The binder covers a mostly helical surface of a bacterial transcriptional regulator, together with adjoining loop residues and an arginine on a strand. The binder is an antibody Fv, numbered sequentially along each chain. All structures and binding effects described here are computed rather than measured.

Target sequence: MAEVLSALADPTRRRILDALAAHGEATATVLATELPVSRQAIVKHLGVLDQAGLVAGHRAGREARYRVIPERLGITARWMDRLAADWDTRLSVIKQLAEDPAADTPPAESRASEQPKAP

Starting design: VH: QVQLVQSGAEVKKPGASVKVSCKASGYTLTGWFMHWVRQAPGQGLEWMGRINPYEGKAKYAPRLQDRVTMTRDTSTSTVYMELSSLRSEDTAVYYCARNDFPTSLAYWGQGTTVTVSS VL: DVVMTQSPLSLPVTLGQPASISCKSSQSLSSPELPNRLHWFQQRPGQSPRRLIYKASDRASGVPDRFSGSGSGTDFTLKISRVEAEDVGVYYCMQSIQLPYTFGQGTRLEIK

A model of the two together, with the target as the first chain:
Amino acid sequence: MAEVLSALADPTRRRILDALAAHGEATATVLATELPVSRQAIVKHLGVLDQAGLVAGHRAGREARYRVIPERLGITARWMDRLAADWDTRLSVIKQLAEDPAADTPPAESRASEQPKAP
Amino acid sequence: QVQLVQSGAEVKKPGASVKVSCKASGYTLTGWFMHWVRQAPGQGLEWMGRINPYEGKAKYAPRLQDRVTMTRDTSTSTVYMELSSLRSEDTAVYYCARNDFPTSLAYWGQGTTVTVSS
Amino acid sequence: DVVMTQSPLSLPVTLGQPASISCKSSQSLSSPELPNRLHWFQQRPGQSPRRLIYKASDRASGVPDRFSGSGSGTDFTLKISRVEAEDVGVYYCMQSIQLPYTFGQGTRLEIK
């Protein structure tokens, strides 16, 4: 999971995934016609995405053609959904405590003001 | 939401230069090519060139390459198109446009009218 | 340069009837690496162009399904199954297979 999140942190890698989805399948050369990123940098990014299991390449001629692997993205998306749901629950409890005067009020302020007027 | 907002209309004399700006919002400027397209009154669309806003390098249509310069300022998320040695035939609406995948000019600015008259 | 030729250049259509616009290129708009680099745009009166169809047949987001594109190689067609009043404007094809990118001359669609 950390490897997938690290791979997705880079905006260029996310744009590469979007470009692959739009093409279905593409080579690094094709991706270089779509993004202001050198072909060499795209090859490096595809390597990172491949190691994270987010894309797969296969030979079809002189260059590997890459596609997105939906299964790993689906697993990651479900994990994020669970995380968001967990935090919604936590935030709902925090909101409840903040809005309930009795629950959020410390035991009645022990001393009214701590300092009476000095003479 | 991707928005491209261009500078206002310009009136120029033959021989002058014009510089049109296109301010991008809703995305990171340097992640996408930006294109310029113009349209003379009652005429079709003519692609003028594109800029790689990360590097600041551009590729131009051969008909215009001696007179057009495209630049960008990443700190203001703005690209510029400058056309020099203006002629009456350069009277047109000038558009900036950003591609989506595959390259297909998905987002367009509102256009900037440039009028070249004596 | 790739020459893009549209026909017809003027297309009067009765509301509710179909419309068809042809775009022909001087060379193939696909290769093993770059399939179907042909796109369609609509320009309503007084507005900026709007992408309708990309990759010859894929509808852009928000485009009604009465618009469809087809074709491959050098011959492409945009069809509107039932023309509505809001469809008035000029339609352009564009190739993005090689620089400089080029557009067809435009087809002006009007309601007669």
């Amino acid at each position: 999971m950390a490897e997938v999140l690290s791979a997705l942190a880079d905006p260029t890698r996310r744009r590469i995934l979007d470009a692959l989805a739009a093409h279905g399948e593409a080579t690094a050369t094709v991706l270089a016609t779509e993004l202001p990123v050198s072909r060499q940098a795209i090859v490096k990014h595809l390597g990172v995405l491949d190691q994270a299991g987010l894309v797969a390449g296969h030979r079809a001629g002189r260059e590997a053609r890459y596609r997105v692997i939906p299964e790993r993205l689906g697993i990651t998306a479900r994990w994020m959904d669970r995380l968001a749901a967990d935090w919604d629950t936590r935030l709902s409890v925090i909101k409840q405590l903040a809005e309930d005067p009795a629950a959020d009020t410390p035991p009645a302020e022990s001393r009214a003001s701590e300092q009476p007027k000095a003479p | 939401q991707v928005q491209l907002v261009q500078s206002g209309a310009e009136v120029k004399k033959p021989g002058a230069s014009v510089k049109v700006s296109c301010k991008a919002s809703g995305y990171t400027l340097t992640g996408w090519f930006m294109h310029w397209v113009r349209q003379a009154p009652g005429q079709g669309l003519e692609w003028m060139g594109r800029i790689n806003p990360y590097e600041g390098k551009a590729k131009y249509a051969p008909r215009l390459q001696d007179r057009v310069t495209m630049t960008r300022d990443t700190s203001t998320s703005t690209v510029y198109m400058e056309l020099s040695s203006l002629r009456s035939e350069d009277t047109a609406v000038y558009y900036c446009a950003r591609n989506d995948f595959p390259t297909s000019l998905a987002y367009w600015g509102q256009g900037t009218t440039v009028t070249v008259s004596s | 340069d790739v020459v893009m030729t549209q026909s017809p250049l003027s297309l009067p259509v009765t509301l509710g009837q179909p419309a068809s616009i042809s775009c022909k290129s001087s060379q193939s708009l696909s290769s093993p690496e770059l399939p179907n680099r042909l796109h369609w745009f609509q320009q309503r009166p007084g507005q900026s162009p709007r992408r309708l169809i990309y990759k010859a047949s894929d509808r852009a987001s928000g485009v009604p399904d009465r618009f469809s594109g087809s074709g491959s190689g050098t011959d492409f067609t945009l069809k509107i199954s039932r023309v509505e009043a809001e469809d008035v404007g000029v339609y352009y094809c564009m190739q993005s297979i090689q620089l400089p990118y080029t557009f067809g001359q435009g087809t002006r669609l009007e309601i007669k």

At the start, the heavy chain covers target R15, D18, A19 and E34 through P36, while the light chain reaches target A22, V30, E34 and R65.

When light-chain R37Y is introduced in CDR-L1, the predicted complex is tighter. The arginine's salt bridge with target E34 gives way to a tyrosine hydrogen bond with target H23. Light-chain E33 also gains a salt bridge, packing and a backbone hydrogen bond with target R65, so part of the benefit may be indirect. The replacement is carried forward.

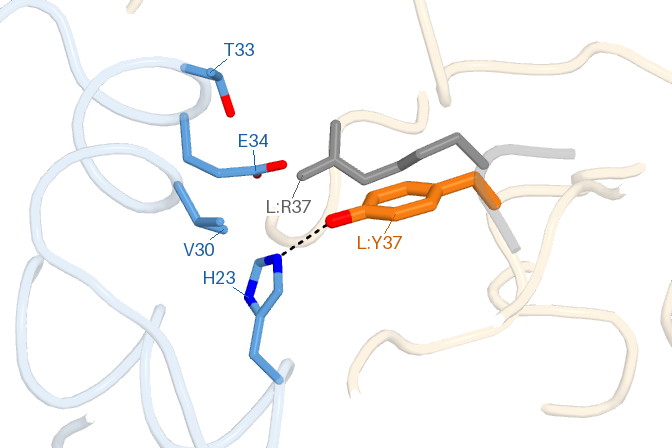
Light-chain R37Y, with the old side chain gray, the new one orange, and target H23, V30, T33 and E34 blue. These views use one predicted model apiece and draw its polar contacts as dashes; the description keeps to bonds found in a majority of the models.

The heavy-chain P102S replacement in CDR-H3 severely compromises predicted affinity. The proline only grazes target A22, H23 and E34, yet with serine the binder cannot be placed reliably. The proline ring may matter chiefly by holding the loop in shape, and it is kept.

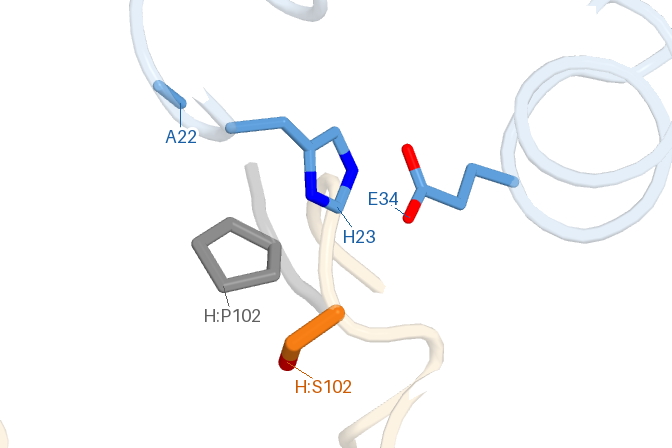
Heavy-chain P102S beside target A22, H23 and E34.

For the modelled complex, light-chain K55M in CDR-L2 is a strongly affinity-reducing change. Lysine donates a hydrogen bond to the backbone of target A22. Methionine has similar reach but no donor, which may explain why no dependable binding arrangement emerges. Lysine stays.

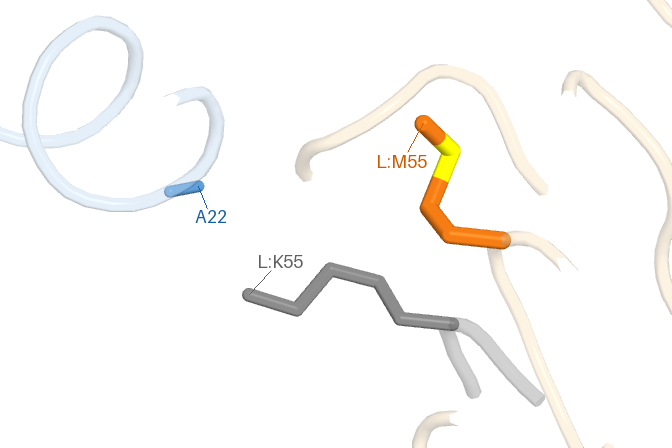
Light-chain K55M beside target A22.

With light-chain E33I in CDR-L1, predicted binding goes down. Isoleucine still rests against target R65, but the salt bridge and backbone hydrogen bond disappear. Nonpolar contact seems a poor substitute for pairing the arginine's charge, and glutamate is retained.

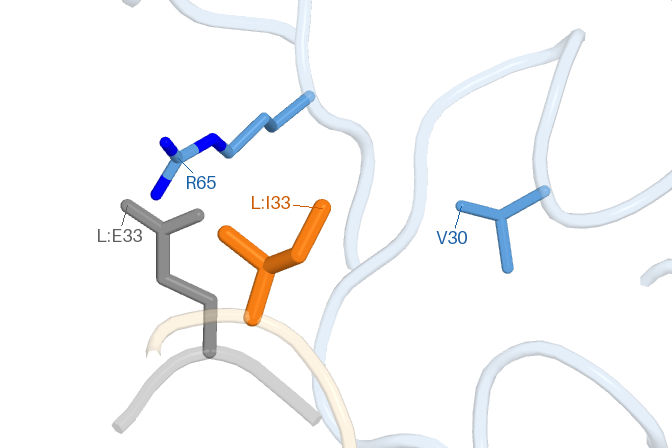
Light-chain E33I with target V30 and R65.

Heavy-chain Y54N in CDR-H2, together with heavy-chain T103S in CDR-H3, appears beneficial to predicted binding. Both tyrosine and asparagine merely brush target P36. Serine keeps the backbone hydrogen bond to target E34 and adds another through its hydroxyl. That bond is a plausible source of the gain, although this variant does not separate the two replacements. Both join the best design so far.

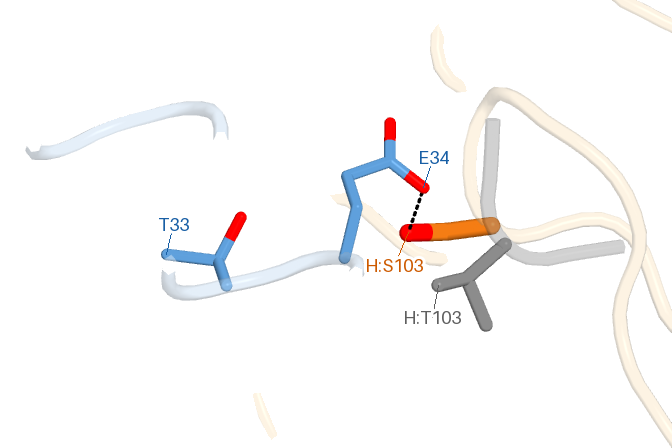
Heavy-chain T103S with target T33 and E34.

When heavy-chain P102G is introduced, the modelled complex is weaker. Glycine makes a backbone hydrogen bond to target E34, and other binder residues gain contacts with target A22, H23 and L35. However, heavy-chain F101 loses its packing against target R15 and E34, and heavy-chain G31 loses its bond to target R15. A more flexible loop may settle less favorably, and proline remains.

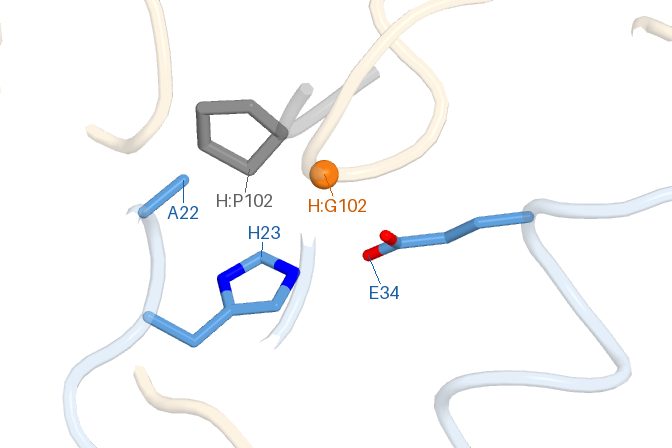
Heavy-chain P102G near target A22, H23 and E34.

The heavy-chain S103W replacement sharply lowers computed affinity and is dropped. Tryptophan lies against target H23, V30, T33 and E34 and hydrogen-bonds to target T33. It keeps the backbone bond to target E34 but loses the side-chain bond. The broader contact does not account for so large a loss, though its bulk may be hard to accommodate.

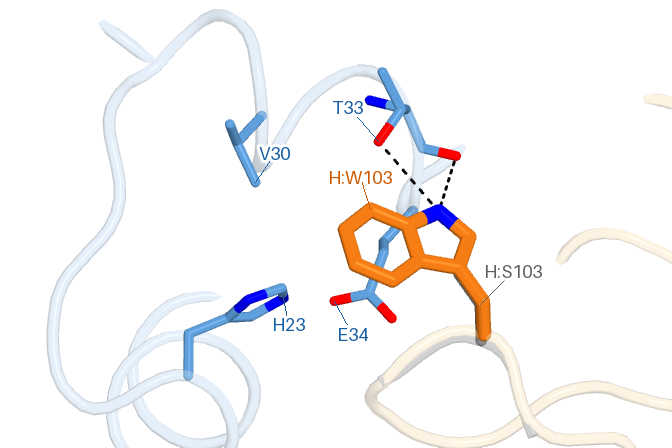
Heavy-chain S103W among target H23, V30, T33 and E34.

Light-chain Y37H is a roughly affinity-neutral change in the predicted complex. Tyrosine packs against and hydrogen-bonds to target H23, whereas histidine only skims target H23 and E34. Light-chain E33 also loses its backbone bond to target R65. These contacts seem dispensable here, but the best design so far keeps tyrosine.

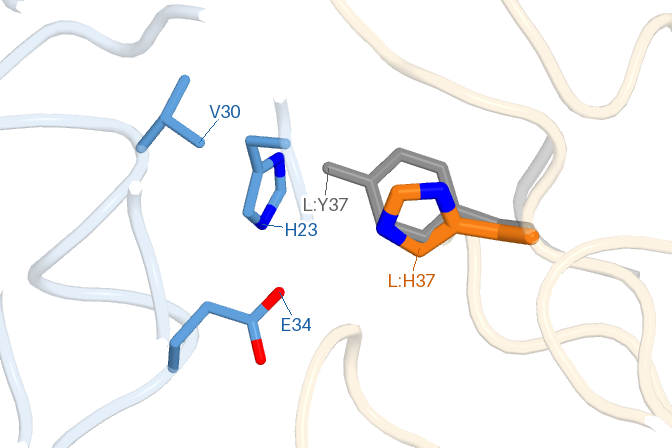
Light-chain Y37H with target H23, V30 and E34.

With heavy-chain G31F in CDR-H1 and heavy-chain S103N, predicted binding falls steeply. Phenylalanine meets target P11, and the glycine's backbone bond to target R15 is lost. Asparagine bonds to target T33 and packs against target E34, keeping the backbone bond to that glutamate but not the side-chain one. Either replacement could be responsible, and neither is kept.

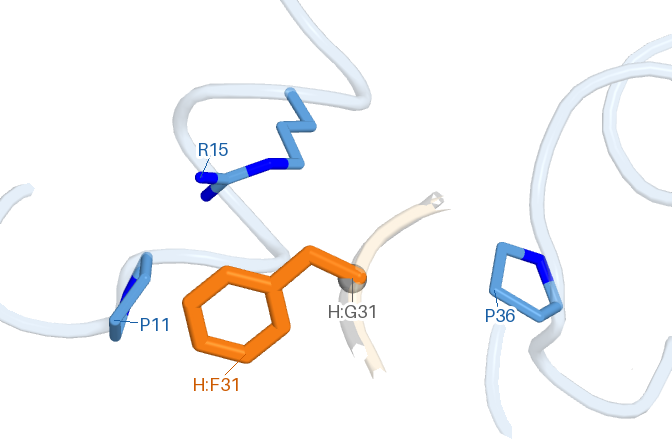
Heavy-chain G31F with target P11, R15 and P36.

Light-chain Y37S appears detrimental to modelled binding and is set aside. Serine makes no lasting target contact, light-chain P35 loses its packing against target H23, and light-chain E33 exchanges its packing and backbone bond at target R65 for contact with target V30. Since histidine is tolerated, a ring here may help support CDR-L1.

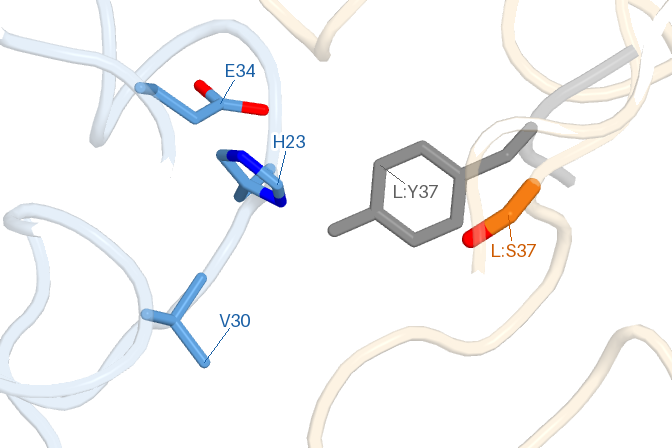
Light-chain Y37S near target H23, V30 and E34.

When heavy-chain F101N in CDR-H3 and light-chain Y37H are introduced together, the predicted complex is far weaker. Beforehand, the phenylalanine spans target R15, D18, A19, E34 and L35, and the tyrosine engages target H23. Afterwards, no reliable placement is found. The histidine alone is about neutral, which points toward the loss of phenylalanine. Both replacements are discarded.

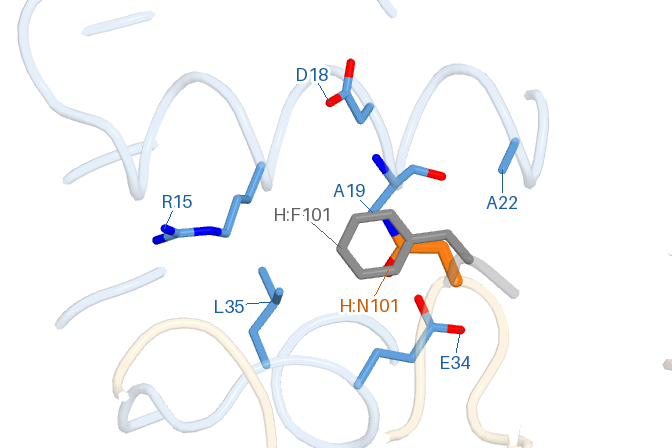
Heavy-chain F101N, from the paired variant, with target R15, D18, A19, A22, E34 and L35.

The heavy-chain F101N replacement alone greatly compromises predicted affinity. Of the ring's partners, asparagine retains only target A19. Light-chain Y37 gains a hydrogen bond to target E34, but backbone bonds from heavy-chain G31 to target R15 and from light-chain E33 to target R65 vanish. A small polar group probably cannot cover the nonpolar surface of this patch, and phenylalanine stays.

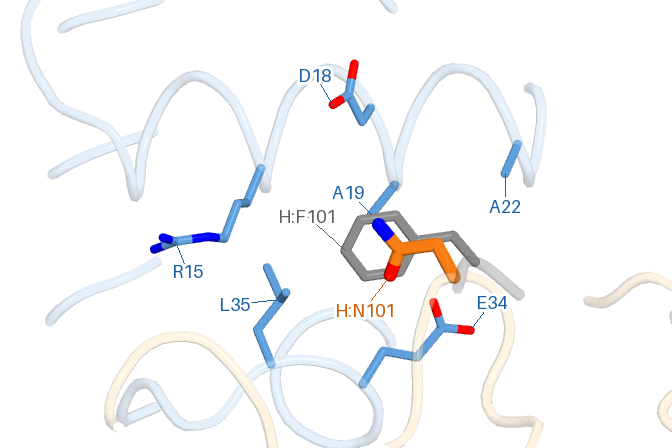
Heavy-chain F101N with target R15, D18, A19, A22, E34 and L35.

For the computed complex, heavy-chain G31N is a strongly affinity-reducing change. Asparagine preserves the backbone bond to target R15 and adds packing and a side-chain bond there, so the contacts do not explain the result. The loop may need a backbone shape that glycine adopts most easily. Glycine is retained.

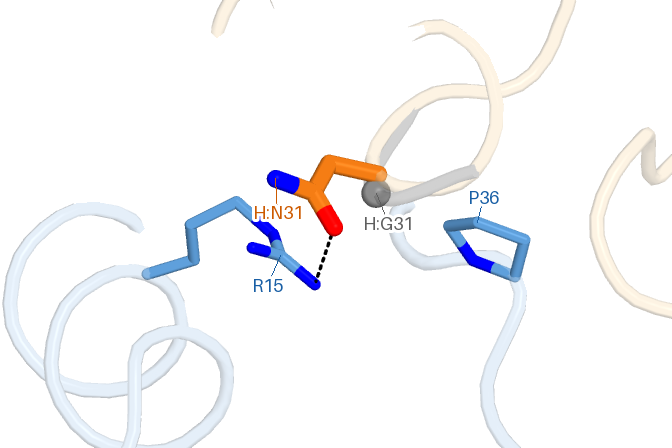
Heavy-chain G31N beside target R15 and P36.

With heavy-chain N99H in CDR-H3, predicted binding goes up. Asparagine scarcely reaches target E34, whereas histidine packs against it and forms a hydrogen bond. Heavy-chain P102 also gains packing against target A22. The larger polar side chain seems to close a gap to the carboxylate, and it enters the best design so far.

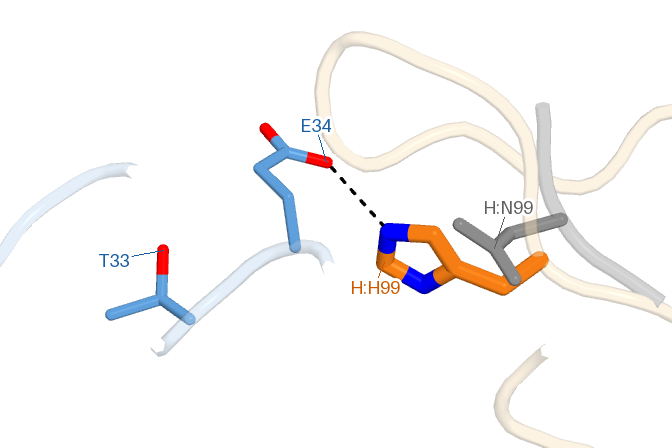
Heavy-chain N99H with target T33 and E34.

Light-chain P35T in CDR-L1 appears largely inconsequential for predicted binding. The proline's packing against target H23 fades to a glancing contact, while heavy-chain N54 gains a hydrogen bond to the backbone of target P36. These changes may offset each other or both be minor. The replacement is not adopted.

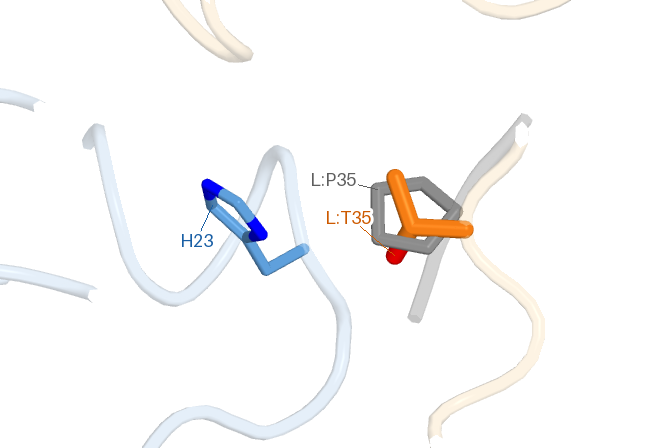
Light-chain P35T beside target H23.

When heavy-chain F101D is introduced, the modelled complex is much weaker. Aspartate forms a salt bridge with target R15 but packs only against target A19, and its charge lies close to that of target E34. Heavy-chain P102 also loses its packing against target A22. Lost coverage and repulsion probably outweigh the new ion pair, and the variant is rejected.

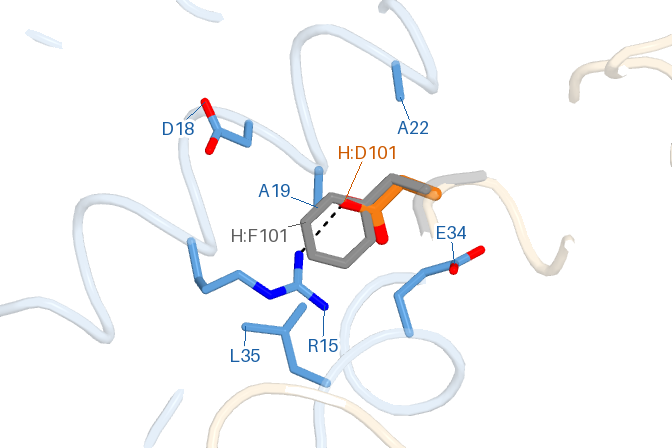
Heavy-chain F101D among target R15, D18, A19, A22, E34 and L35.

The combination of heavy-chain N54Y and light-chain K55V reduces predicted affinity. The restored tyrosine, like asparagine, hardly contacts target P36. Valine loses the lysine's bond to the backbone of target A22, and light-chain E33 comes near the like-charged target E25. The earlier methionine result makes the missing lysine a likely cause, but its share is not isolated. Neither replacement is carried forward.

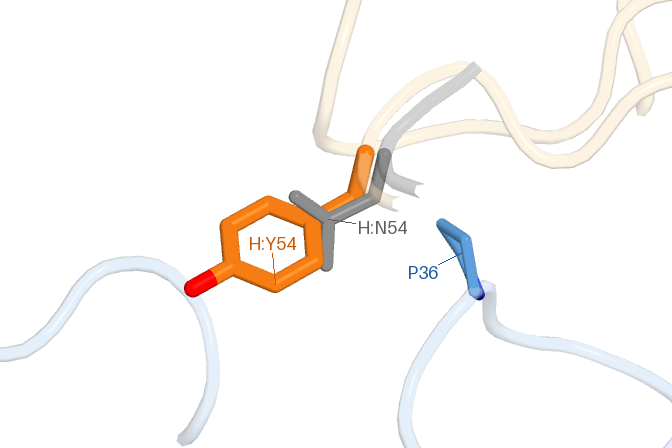
Heavy-chain N54Y beside target P36.

The best design overall carries light-chain R37Y and heavy-chain Y54N, N99H and T103S. It is predicted to bind far better than the starting design, and its interface is modelled with confidence.

Final design: VH: QVQLVQSGAEVKKPGASVKVSCKASGYTLTGWFMHWVRQAPGQGLEWMGRINPNEGKAKYAPRLQDRVTMTRDTSTSTVYMELSSLRSEDTAVYYCARHDFPSSLAYWGQGTTVTVSS VL: DVVMTQSPLSLPVTLGQPASISCKSSQSLSSPELPNYLHWFQQRPGQSPRRLIYKASDRASGVPDRFSGSGSGTDFTLKISRVEAEDVGVYYCMQSIQLPYTFGQGTRLEIK

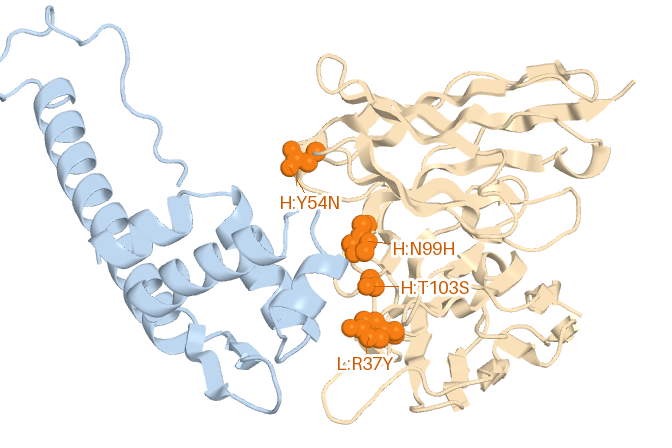
The whole final complex, with the target pale blue, the binder pale orange and side chains that differ from the start as orange spheres.

The predictions favor a binder that pairs aromatic packing with hydrogen bonds around target E34. Heavy-chain F101 supplies a broad ring across target R15, D18, A19, E34 and L35, while heavy-chain H99 and the small hydroxyl side chain of heavy-chain S103 bond to the glutamate. Heavy-chain W32, F33, R50 and N52 add contacts with target R15 and T33 through P36, although no variant tests them. In the light chain, the preferences are an acid at position 33 facing target R65, tyrosine or histidine at 37 near target H23, and lysine at 55 reaching the backbone of target A22.

The predictions also favor keeping heavy-chain G31 and P102, probably for loop shape. They argue against small polar or acidic residues at heavy-chain 101, great bulk at heavy-chain 103, serine at light-chain 37, and nonpolar replacements at light-chain 33 or 55. On this surface, added contacts alone are an unreliable guide to tighter predicted binding.